The target was FMP46, a putative mitochondrial redox protein from Kluyveromyces. Its site combined helices with loops rich in charged side chains, and the binder was an antibody Fv.

Target sequence: MSMFKTIQFQPRVVTLFTHKLESSHAQNLLTALKSNHKNKINIEICQKFPTRDQLEYLAKIDKPDLMEQIPKTESLLKKAAEDPLFGSPLQKCVENGSWNKQTSLWVDWEKAVLGTTVQSLKEKWLPKN

Starting design: VH: QVQLKESGPGLVAPSQSLSITCTVSGFSLSSASVHWVRQPPGKGLEWLGMMDVDDDIAYNSALKSRLSISKDNSKSQVFLKMNSLQTDDTAMYYCASTAGFGAFGLAYWGQGTSVTVSS VL: DIVMTQSPSSLAMSVGQKVTMNCKSSQSLLGKYGSGYRLAWYQQKPGQSPKLLIYFADSRASGVPDRFIGSGSGTDFTLTISSVEAEDLADYFCQQRRGSTRTFGGGTKVEIK

All structures and binding effects were computed, not measured. Numbering is sequential along each chain; binder residues are marked VH or VL, and unmarked residues are the target's.

The first mutant was VH D54R+D55Y+F101S. VH D54 had formed salt bridges with R12 and K111, VH D55 had grazed N39, and VH F101 had nestled among F4, I7, Y57 and W109. With these changes, predicted affinity fell sharply. No reliable pose emerged, but charge repulsion and the loss of a well-packed ring were plausible causes.

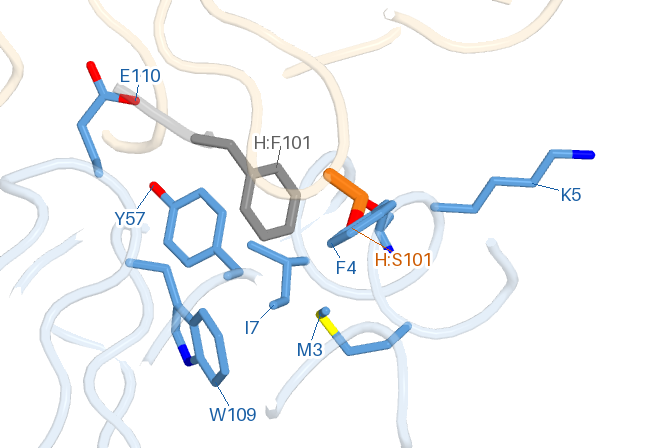
VH F101S overlaid on the earlier pose near F4, I7, Y57 and W109, with the old side chain gray, the new one orange and target residues blue. Only one of the repeated predictions is pictured each time, with dashes for its possible hydrogen bonds; the discussion ignores those that don't recur across predictions.

Next came VH G102H+Y108Q with VL R38I. VH G102 had hydrogen-bonded to E110, VH Y108 to Q8, and VL R38 to the I61 backbone. This mutant's modelled grip was far looser than the starting design's. The histidine met I7 and Y57, but several bonds to E110 vanished, suggesting that the CDR-H3 loop no longer fitted there.

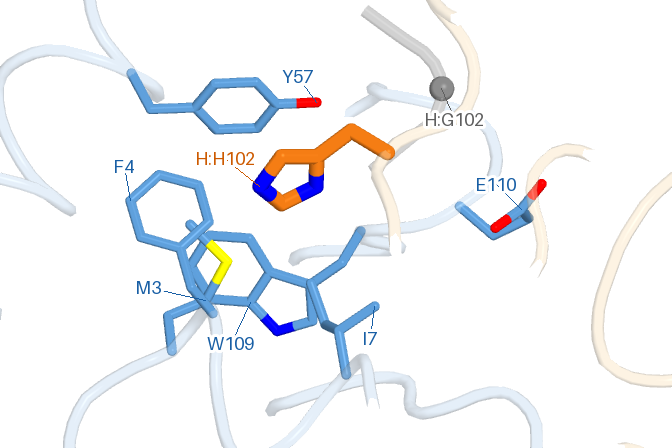
VH G102H beside I7, Y57 and E110.

VH G26F+A32M+D54I with VL F56Y replaced two marginal residues, the aspartate bridging R12 and K111, and a ring lying against K60 and I61. Incorporating them was predicted to reduce affinity greatly. The binder shifted, and the isoleucine reached N39 and I41, probably a poor exchange for salt bridges.

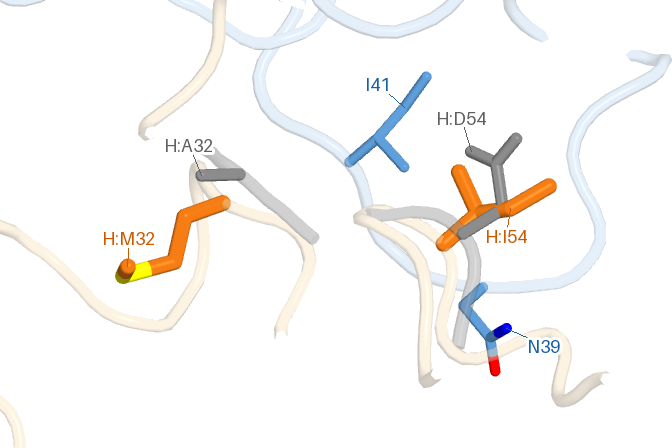
VH D54I+A32M with N39 and I41, the old binder overlaid on the new pose.

In VH G26E+S30F+G100F+G102L, the first two positions had only skimmed the target, while the latter glycines had bonded backbone to backbone with E110. When the binder carried these, its computed affinity fell. VH F100 found I7, Q8, V13 and W109, but both positions lost their E110 bonds, which the added packing apparently did not repay.

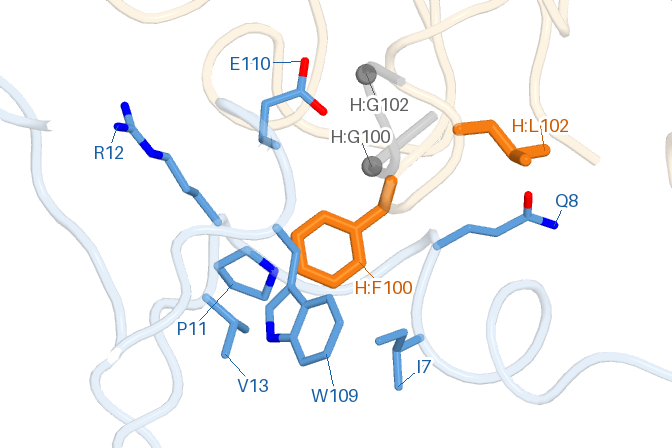
VH G100F+G102L near I7, Q8, W109 and E110.

VH S31N+A99R+A103G altered residues that had rested on P11, Q8 and Y57, respectively. The predicted grip was tighter than before, and this became the best design so far. VH N31 bonded to the Q10 backbone and lay against P11 and R12, VH R99 hydrogen-bonded to Q8, and VH G103 kept a backbone bond to Y57. The longer polar side chains may have helped by reaching more partners, though no change was tested alone.

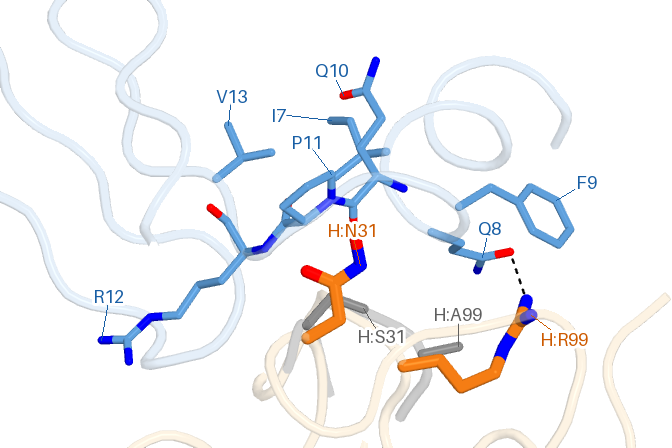
VH S31N+A99R with Q8, Q10, P11 and R12.

On that background came VH G100V+F101H+L106K. The glycine had bonded to E110, the phenylalanine had occupied the patch around Y57 and W109, and the leucine had lacked a steady partner. These changes reduced predicted affinity. VH V100 contacted Y57 and W109, while VH H101 moved toward Q10 and V13. VH S33, VH T98 and VH G102 lost bonds to E110, a likely cost.

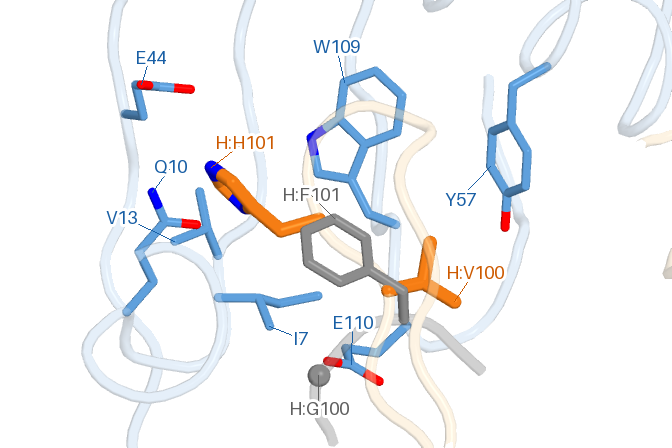
VH F101H+G100V near Q10, Y57, W109 and E110, the old binder overlaid on the new pose.

VH S30T+V53A+F101P+G103V followed. Besides the phenylalanine's patch, it involved the serine's slight touch on R12, the valine's contact with R12, E110 and K111, and the glycine's bond to Y57. With this set, expected affinity dropped steeply. No dependable pose was available to explain it, though proline could have distorted the loop while removing the aromatic ring.

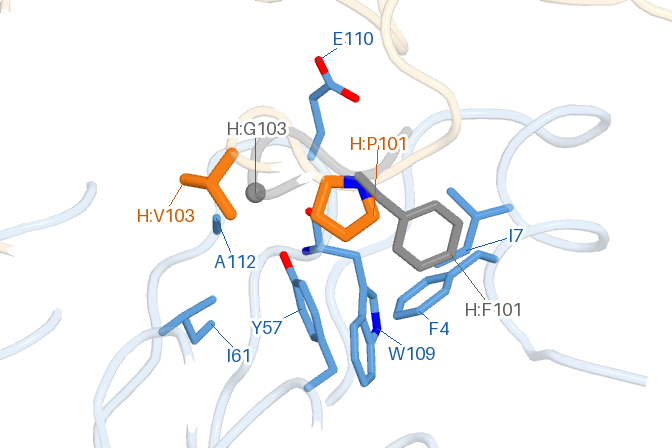
VH F101P+G103V with F4, Y57, W109 and E110.

VH F101H+G102Y+F104K replaced both rings touching F4 and Y57, plus the glycine bonded to W109 and E110. Its modelled grip was looser than that of the best design so far. The histidine retained only I7, the tyrosine leaned on E110 and K111, and the lysine lay along Y57. Thinner hydrophobic contact and lost backbone bonds probably both contributed.

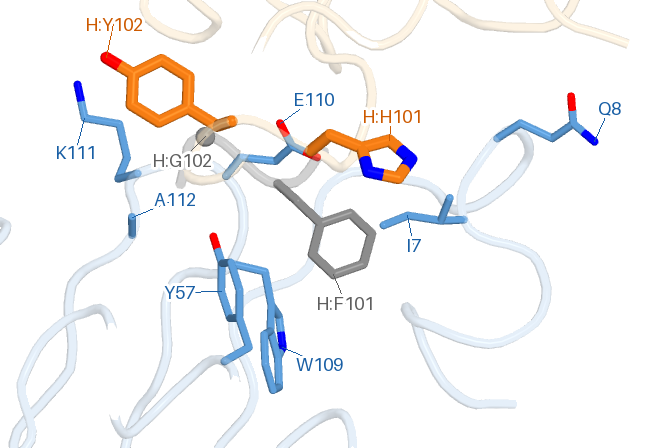
VH F101H+G102Y near I7, E110 and K111.

In VH V53I+G100V+F104K+G105M, the valine had touched R12, E110 and K111, VH G100 had bonded to E110, the phenylalanine had met F4 and Y57, and VH G105 had made no lasting contact. Incorporating these boosted predicted affinity, giving a new best design so far.

The pose shifted. VH I53 kept the valine's partners, and VH V100 fitted against Y57, W109 and E110 while retaining a backbone bond to E110. VH K104 only brushed D53, and VH M105 found no steady partner. VH R99 gained a salt bridge to E110, perhaps offsetting the bonds lost by VH S33 and VH T98. Since VH G100V and VH F104K had each appeared in a losing mutant, their value may have depended on their neighbours.

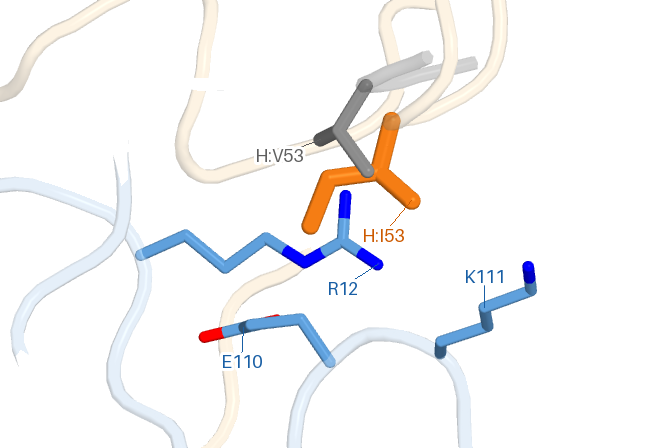
VH V53I against R12, E110 and K111.

From this design came VL Y33F+S35R+R38P+F56Y. The tyrosine had touched D62 and K124, the serine had bonded to the backbone of A59, K60, D62 and K63, the arginine to that of K60, and the phenylalanine had covered Y57, K60 and I61. With these changes, computed affinity fell sharply. Both rings still made contact, but the serine's and arginine's bonds disappeared. A small hydroxyl side chain probably suited that stretch of backbone better than a long, charged one.

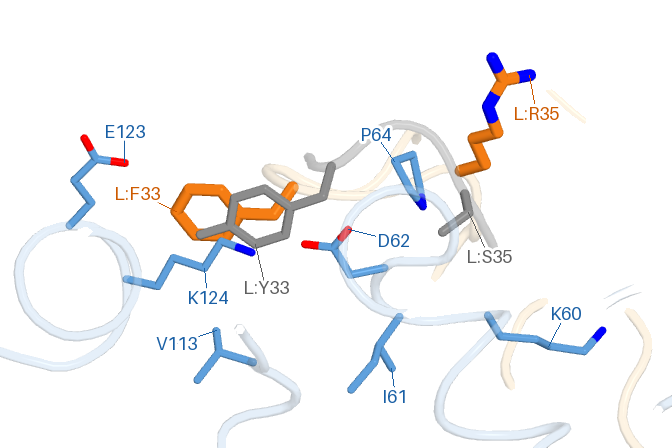
VL Y33F+S35R with K60, D62, V113 and K124.

VH I53R+D56A+R99E+G103A changed the isoleucine beside R12 and K111, the arginine paired with E110, and residues lightly touching K38 and Y57. The predicted grip was much looser. In a shifted pose, VH R53 took over E110, VH E99 merely grazed Q8, and VH D54 lost its bridge to K111. Placing an acid opposite E110 may have driven the rearrangement.

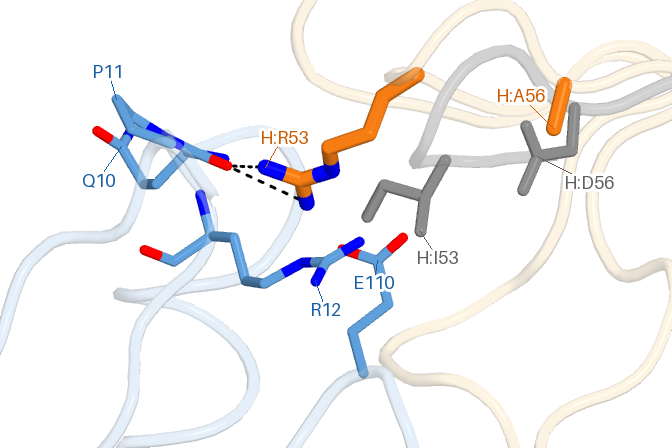
VH I53R+D56A near Q10, R12 and E110, the old binder overlaid on the new pose.

VH D54N+G102N+G103Q replaced the aspartate paired with R12 and K111 and two glycines loosely adjoining D53 and Q54. Incorporating them greatly reduced modelled affinity. VH N54 hydrogen-bonded to R12 and N39, and VH Q103 met Q54, Y57 and W109, but the aspartate's salt bridges were gone, as was that of VH R99. Because asparagine nearly matches aspartate in shape, the missing charge was a likely contributor.

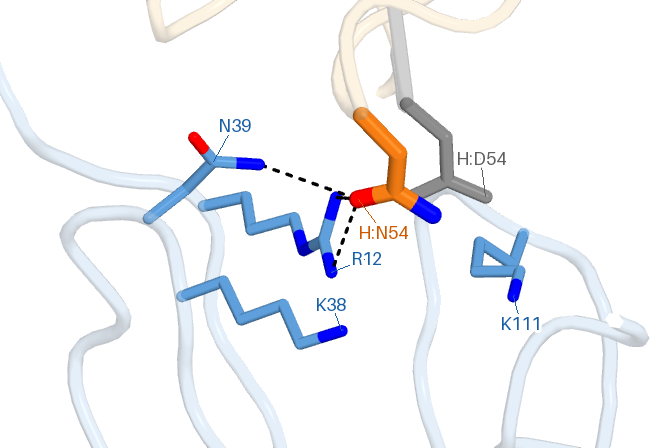
VH D54N among R12, N39 and K111.

VH I53V+D54L+G102R altered both residues facing R12 and K111, along with a glycine near D53. When the binder carried these, expected affinity fell. The valine held only R12, and the arginine scarcely reached D53 and Q54. The leucine touched N39 and K111 but could not pair with a charge, which probably mattered.

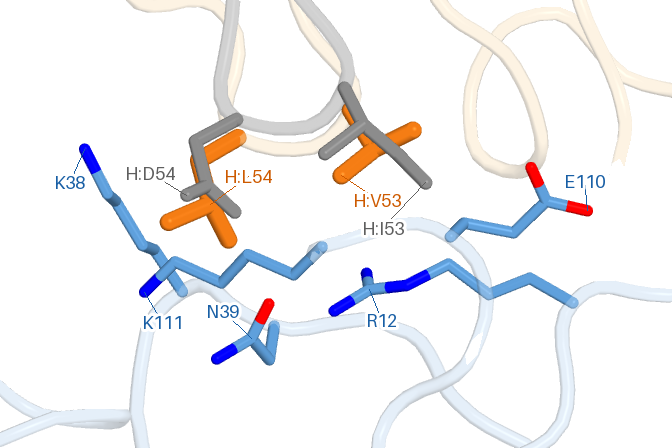
VH D54L+I53V with R12, N39 and K111.

VH S28L+I53D+D54S with VL D58T changed that same pair, a serine bonded to the Q8 backbone, and an aspartate bridged to K60. The computed grip was looser than before. VH D53 formed a salt bridge with R12, but VH S54 and VL T58 offered only hydrogen bonds, and VH L28 lost the Q8 bond. The relocated acid apparently could not cover those losses.

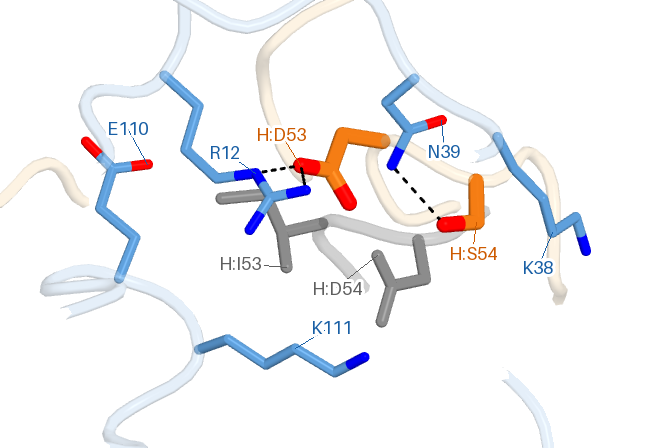
VH I53D+D54S near R12, N39 and K111.

VH N31S+R99A+K104F restored three starting residues. The asparagine had bonded to the backbone of Q10 and R12, the arginine had paired with E110, and the lysine had brushed D53. These reversions were predicted to reduce affinity greatly. The pose moved, the serine kept only P11, and the other two had no stable contact. VH V100 also let go of E110, suggesting that the polar anchors had supported the surrounding fit.

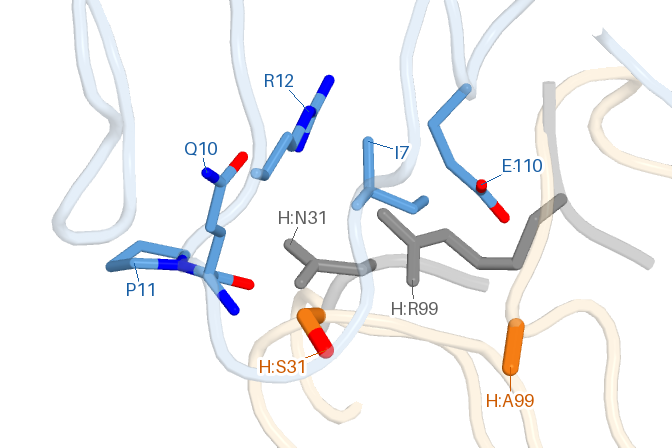
VH N31S+R99A with Q10, P11, R12 and E110.

The best design overall was the ninth mutant, carrying VH S31N+V53I+A99R+G100V+A103G+F104K+G105M with VL unchanged. It was predicted to bind far better than the start, and its interface was modelled with confidence.

Final design: VH: QVQLKESGPGLVAPSQSLSITCTVSGFSLSNASVHWVRQPPGKGLEWLGMMDIDDDIAYNSALKSRLSISKDNSKSQVFLKMNSLQTDDTAMYYCASTRVFGGKMLAYWGQGTSVTVSS VL: DIVMTQSPSSLAMSVGQKVTMNCKSSQSLLGKYGSGYRLAWYQQKPGQSPKLLIYFADSRASGVPDRFIGSGSGTDFTLTISSVEAEDLADYFCQQRRGSTRTFGGGTKVEIK

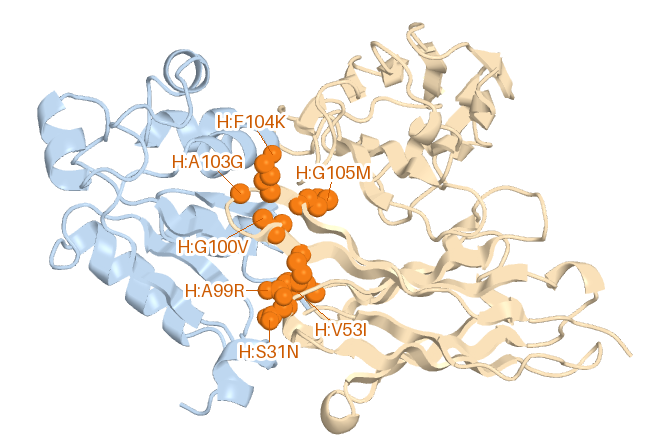
The final complex, with the target pale blue, the binder pale orange and side chains differing from the start as orange spheres.

For this target, the predictions favored complementary charges: VH D54 between R12 and K111, VH R99 against E110, and VL D58 against K60. Around these they favored branched hydrophobic side chains, with VH I53 along R12, E110 and K111 and VH V100 on Y57 and W109, and aromatic rings, with VL F56 over Y57, K60 and I61 and VL Y33 by D62 and K124. Exposed target backbone was best met by hydrogen bonds, from VH S28 and VH N31 between Q8 and R12, and from VL S35, VL G36 and VL R38 between A59 and K63.

The predictions disfavored removing the charge of VH D54 or VH R99 and disrupting the VL bonds to the target backbone. Every mutant that replaced VH F101 or VH G102 also fared worse, although neither was a main contact in the final pose. Because all changes came in groups, these preferences applied more firmly to combinations than to any single residue.